The target is the DNA-binding transcriptional activator BglJ.

Target sequence: MENRIAKGNVALIEKCVMSSIGMKSLFDAFPDCQYKLHIFPTQSAFQKAMLSTPFSVVIFSLSAMREDRRMGLAYLAELAVNFPRVRRLVIADDDAEARLIDSLSPSPLDGVLSKASSLAQFAGKALFIIEQ

Starting minibinder sequence: MSKAYKILKKNESIFLSKPGDSKRSFLKFIENIIKSGPTEDFPEARERKVVRKMLKGYKKYYEELKKSGKDKKMLKIVKIVIQTLEEFLKE

Structure prediction before any mutation:
């Protein structure tokens, strides 16, 4: 019996299939990771899944909230109030965008990742935050 | 300059055909994989394992796109990514 259910579930909201494959490949390369990755193409799909699945971490890709970034960030702030135990991460498209989001005060986020970072930096930061 | 990087640069225009396209950030992500080296916390064996899994996933996606025939531009993009990562693993 796998230990994934014992540690928790990680949601990734990501519309881009290429990025989704990359992220899944990262998770699958760490067989000792006790978190299960669930990928949702939309915020709405994630919200429906929350009704039946307890999530420990949610990761929002900014490309998934491109049309309404303010609304997506507002949802993350709402999530921080209503589900404070669910850790909240954002994946930014570059380092400049990541720094801007990381500078929010007060921040509704537990961390910000950048697609412009090296694979080692991205993986290290992502797994560190997830496993806290 | 590595052969993987030359493949990516030779074909980069297909990734950049539209401003504001999320394909630009994905192109940068792939470029960083081929330019970065392993670290103490992320050894070469782990890096190569991730890239091999990426290749498996992208090859599967390539076959799905080919079967559907719906998106010829994405088919070219995925093919370029596969070729780049395969060349990276030879290095």

All structures and binding outcomes here were predicted by computer, and none was measured in an experiment.

## Mutant 1: positions 42, 46 and 78

With F to V at position 42, R to S at position 46 and V to I at position 78 in place, the binder was predicted to fall far short of the starting design.

Originally, binder F42 reached from a loop to the target's F30, L119, A120 and A123, while binder R46, in helix 3, touched target F30 and hydrogen-bonded to the backbone of target A29. Binder V78, in helix 4, lay against target M18. The mutant could not be placed reliably, but shortening two side chains around target F30 may have loosened that patch.

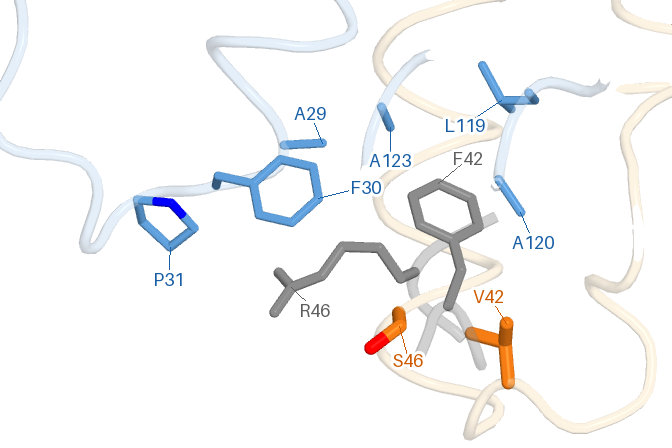
F to V at position 42 and R to S at position 46, overlaid on the earlier pose near target A29, F30 and L119, with old side chains gray, new ones orange and target residues blue. Each close-up shows one of several predicted models, with close polar atoms joined by dashes; some don't hold up in repeat predictions, and the text doesn't count them.

## Mutant 2: positions 28, 58 and 61

Bearing K to Y at position 28 and Y to F at positions 58 and 61, the binder was predicted to bind less strongly than the starting design.

In helix 2, binder K28 had rested on target A116, whereas Y28 only grazed target D93 and K115. Both new phenylalanines in helix 3 kept their packing around target M18 and I21. Without a hydroxyl, however, binder F58 lost the hydrogen bond to the target's M18 backbone, a plausible contributor to the decline.

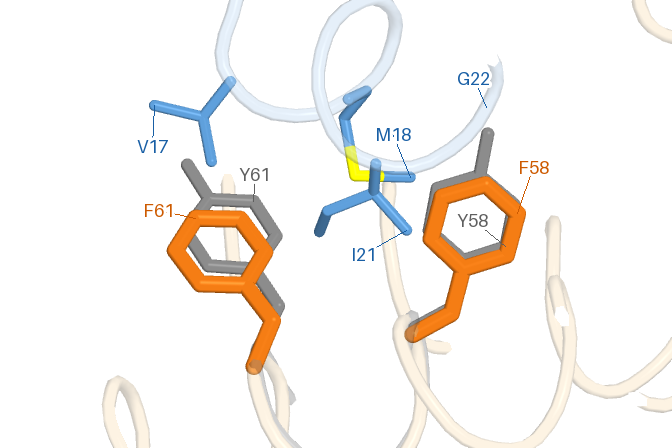
Y to F at positions 58 and 61, beside target V17, M18, I21 and G22.

## Mutant 3: positions 29, 46 and 57

Versus the starting design, a mutant with F to N at position 29, R to Q at position 46 and G to R at position 57 bound far worse in the prediction.

Binder F29 had leaned from helix 2 onto target K115, binder R46 had held target A29 and F30, and binder G57 had skimmed target I21. No dependable pose emerged. Losing an aromatic ring or crowding arginine into a glycine's space could each have hurt.

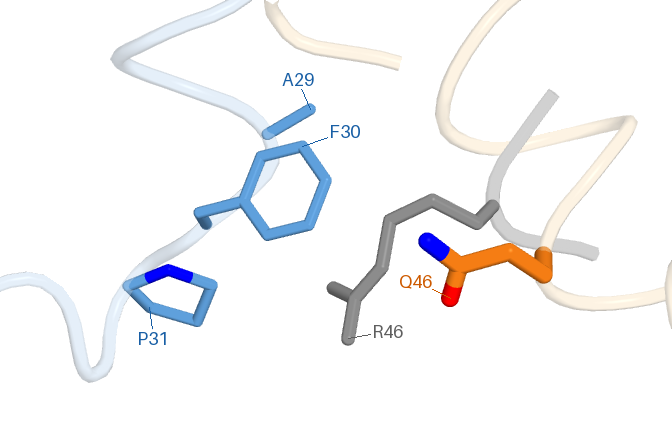
R to Q at position 46, overlaid on the earlier pose beside target A29, F30 and P31.

## Mutant 4: positions 49, 58 and 81

Together, K to R at position 49, Y to K at position 58 and V to I at position 81 appeared highly detrimental to predicted binding.

Binder K49 had contacted target A29, and binder Y58 and V81 had both met target M18. The new contacts were too uncertain to read. The edit at 58 is the natural suspect, since it put a flexible, charged chain where a ring had covered hydrophobic surface.

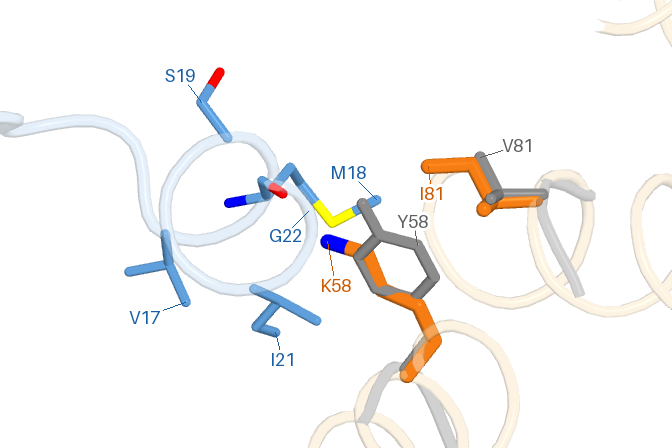
Y to K at position 58 and V to I at position 81, overlaid on the earlier pose near target M18 and I21.

## Mutant 5: positions 42, 53 and 61

The combination of F to M at position 42, K to S at position 53 and Y to V at position 61 is worth a look, because it impaired predicted binding.

Binder M42 kept most of the old contacts but missed target A123. Binder S53 hydrogen-bonded to target S25 without reaching D28 and A29 as lysine had. Binder V61 scarcely reached target V17, M18 and I21, which tyrosine had covered. The lost packing probably added up.

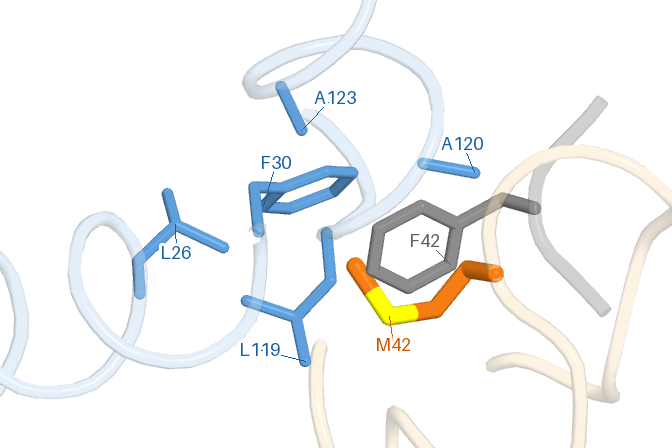
F to M at position 42, among target F30, L119, A120 and A123.

## Mutant 6: positions 47 and 78

With E to I at position 47 and V to A at position 78, modelled engagement of the target intensified. This became the best design so far, and both edits were carried forward.

The edited residues' own contacts don't explain the gain: binder position 47 still only brushed target L119, and position 78 still met target M18. Elsewhere, binder F29 gained packing against target G22 and M23, and binder S36 gained a hydrogen bond to the target's L119 backbone. The binder may have settled into a better fit.

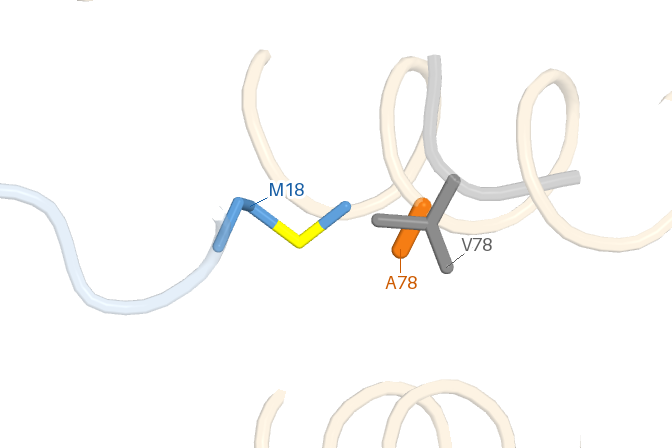
V to A at position 78, next to target M18.

## Mutant 7: positions 26 and 29

With F to H at position 26 and F to E at position 29 in place, the binder was predicted to underperform the best design so far by a wide margin.

Binder F26 had covered target M18 and S19, and binder F29 had covered target G22, M23 and K115. The mutant had no trustworthy pose. Polar replacements likely suited this largely nonpolar surface poorly, even with a target lysine nearby for glutamate to pair with.

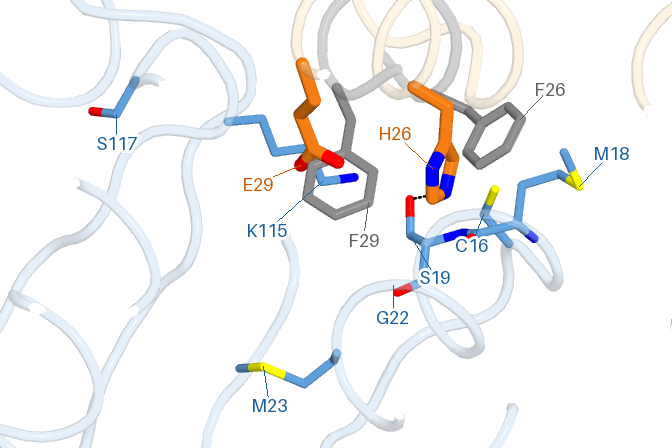
F to H at position 26 and F to E at position 29, near target M18, S19, G22, M23 and K115.

## Mutant 8: positions 22 and 36

Bearing S to A at position 22 and S to I at position 36, the binder had about the same predicted strength as the best design so far, and neither edit was kept.

Binder position 22 stayed at the fringe, near target C16. In the binder's loop, I36 exchanged serine's hydrogen bond to the target's L119 backbone for packing against target S118, perhaps an even trade.

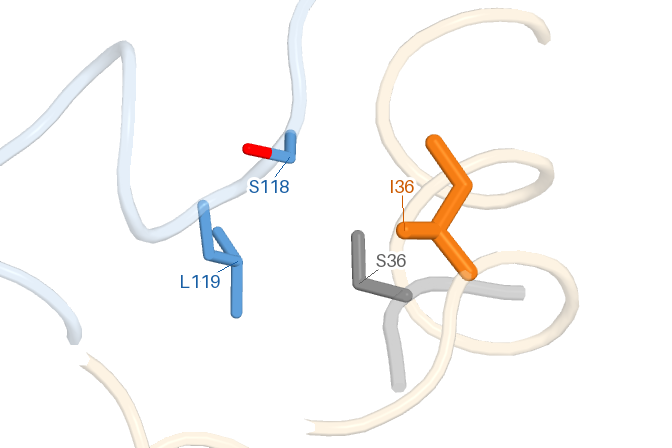
S to I at position 36, beside target S118 and L119.

## Mutant 9: positions 28 and 42

Versus the best design so far, a mutant with K to R at position 28 and F to L at position 42 was predicted to bind about equally well. It was not carried forward.

Binder K28 had formed a salt bridge with target D94, which arginine did not preserve. Binder L42 gave up target A123 but held F30, L119 and A120, suggesting that this hydrophobic patch does not require an aromatic ring.

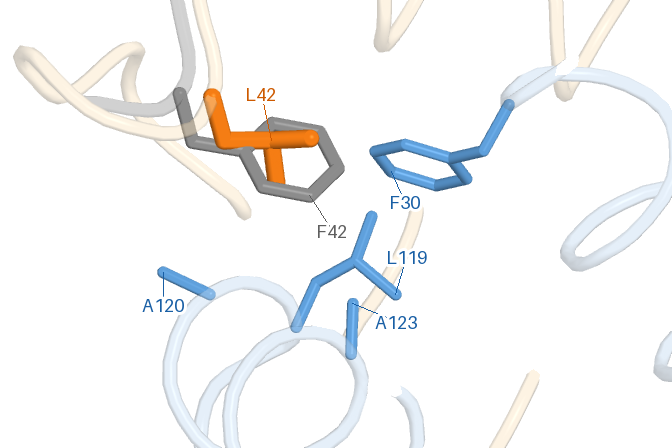
F to L at position 42, among target F30, L119, A120 and A123.

## Mutant 10: positions 29 and 58

Paired, F to Y at position 29 and Y to N at position 58 appeared severely detrimental to computed binding.

Binder Y29 lost phenylalanine's packing against target G22 and M23 and only grazed K115, possibly because its hydroxyl was hard to bury. Binder N58 still touched target I21, but lost tyrosine's packing against target M18 and its hydrogen bonds to the M18 and G22 backbones. Either edit could account for the drop.

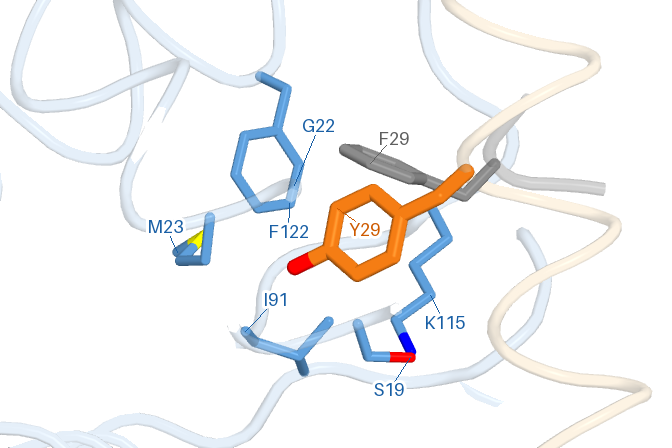
F to Y at position 29, near target G22, M23 and K115.

## Mutant 11: positions 28 and 42

The pairing of K to M at position 28 and F to Y at position 42 deserves a look, because it hardly moved predicted binding. Neither edit was retained.

The salt bridge to target D94 disappeared again, so it seems dispensable. Binder Y42 held target L119, A120 and A123, though both it and binder R46 lost their packing against target F30. A new contact between binder I47 and target L119 may have compensated.

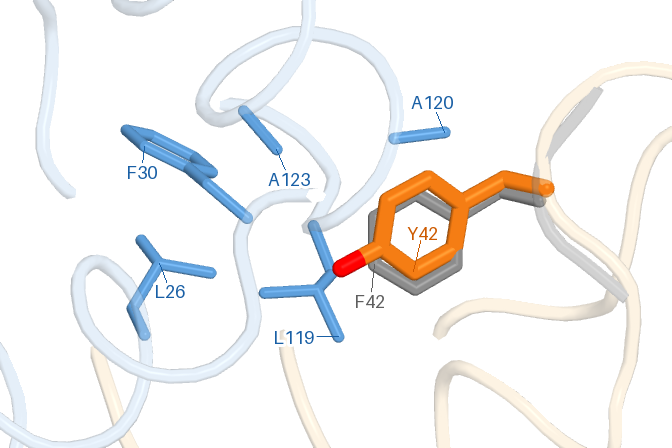
F to Y at position 42, near target F30, L119, A120 and A123.

## Mutant 12: positions 22, 28 and 54

With S to T at position 22, K to W at position 28 and M to F at position 54, predicted engagement of the target waned sharply.

Binder T22 and W28 made only glancing contacts. In helix 3, F54 kept methionine's packing against target G22 and S25 and added L26, but lost the hydrogen bond from its own backbone to target S25. Binder Y58 also lost its bond to target G22, and binder A78 left target M18. The rigid ring may have wedged the surfaces apart.

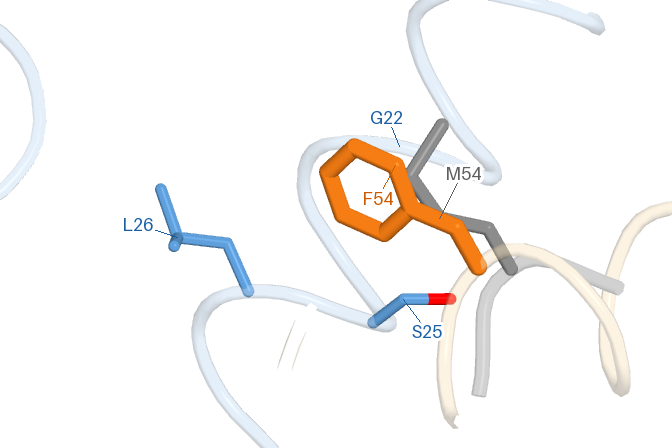
M to F at position 54, beside target G22, S25 and L26.

## Mutant 13: positions 47 and 61

With I to T at position 47 and Y to R at position 61 in place, the binder roughly matched the best design so far in the prediction and did not replace it.

Binder T47 rested against target L119, which isoleucine had merely brushed. Binder R61 kept target V17 and I21, although positions 61, 78 and 81 all lost their packing against target M18. Arginine's long hydrocarbon stem can perhaps stand in for a ring where the short valine of mutant 5 could not.

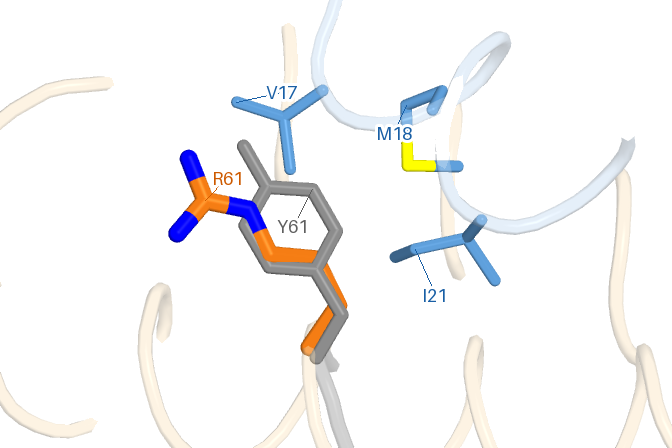
Y to R at position 61, beside target V17, M18 and I21.

## Mutant 14: positions 42, 53 and 77

Bearing F to L at position 42, K to N at position 53 and I to A at position 77, the binder was predicted to bind more strongly. With all three edits, it became the best design so far.

Binder L42 again held target F30, L119 and A120, and position 77 remained marginal to target M18. Binder N53 gave up lysine's packing against target D28 and A29 but formed reciprocal hydrogen bonds with target S25, each side chain reaching the other's backbone. Binder F29 gained target L26 and binder I47 gained target L119, while the binder's K28 salt bridge and S36 hydrogen bond were lost. Asparagine is an appealing explanation, but it was never tested alone.

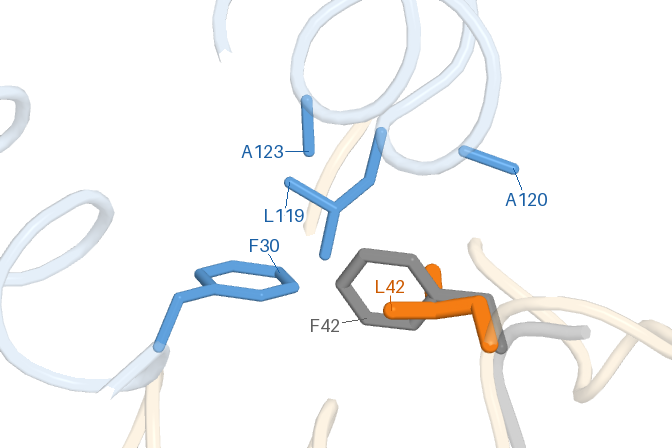
F to L at position 42, facing target F30, L119, A120 and A123.

## Mutant 15: positions 26, 46 and 81

Versus the best design so far, a mutant with F to Y at position 26, R to Q at position 46 and V to L at position 81 was expected to bind worse.

All three positions kept their contacts, and binder Y26 added target G22, so the cause is unclear. Binder F29 traded target G22 for K115 and F122, and binder A78 lost target M18, hinting that added bulk displaced neighbours.

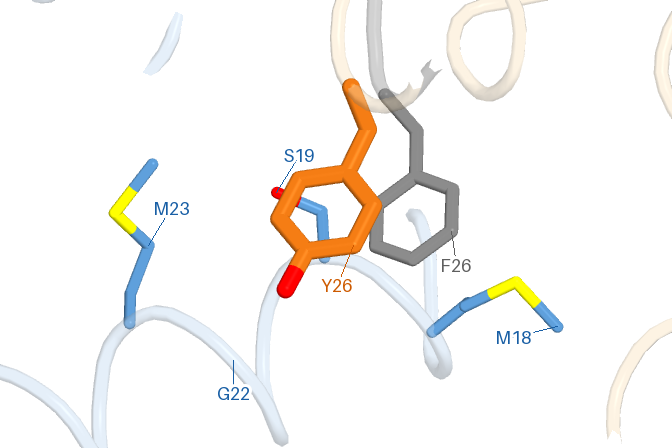
F to Y at position 26, near target M18, S19, G22 and M23.

## Mutant 16: positions 28 and 50

Together, K to Q at position 28 and V to I at position 50 appeared largely inconsequential for predicted binding, and were not kept.

Like their predecessors, binder Q28 met target A116 and binder I50 met target L26 and A29. Binder S36 replaced I47 against target L119, and binder R46 added packing against target A29. Both sites seemed to tolerate these modest edits.

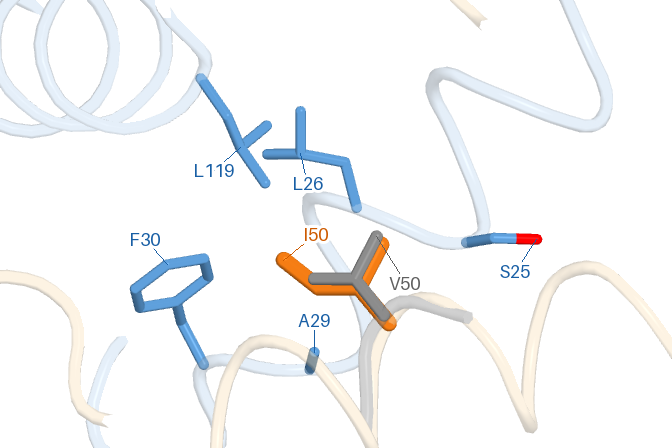
V to I at position 50, near target L26, A29 and L119.

## What BglJ wants from a binder

The best design overall in the predictions was mutant 14, which had a confidently modelled interface. It carried F to L at position 42, E to I at position 47, K to N at position 53, I to A at position 77 and V to A at position 78.

Final sequence: MSKAYKILKKNESIFLSKPGDSKRSFLKFIENIIKSGPTEDLPEARIRKVVRNMLKGYKKYYEELKKSGKDKKMLKAAKIVIQTLEEFLKE

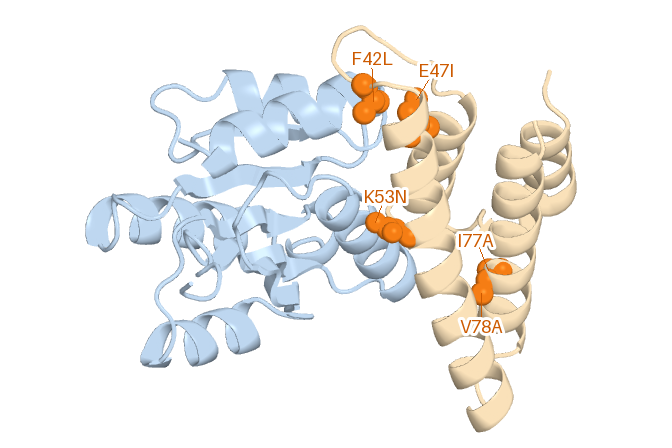
The final complex, with the target pale blue, the binder pale orange and side chains that differ from the start as orange spheres.

The predictions favor hydrophobic cover along the target helix from V17 to A29, pinned by hydrogen bonds to its backbone. On the binder, that means phenylalanines at 26 and 29, flexible methionine at 54, tyrosine with its hydroxyl at 58, and a long side chain at 61. Binder position 42 suits a sizeable hydrophobic residue, such as leucine or phenylalanine, facing target F30, L119 and A120. Isoleucine at 47, asparagine at 53 and alanines at 77 and 78 were favored as parts of combinations, while position 28 did not need a charge.

The predictions argue against polar replacements at binder positions 26 and 29, losing the tyrosine at 58, short side chains at 42 and 61, and a rigid ring at 54. Each of these warnings comes from edits made in groups, so the blame on any single one remains an inference.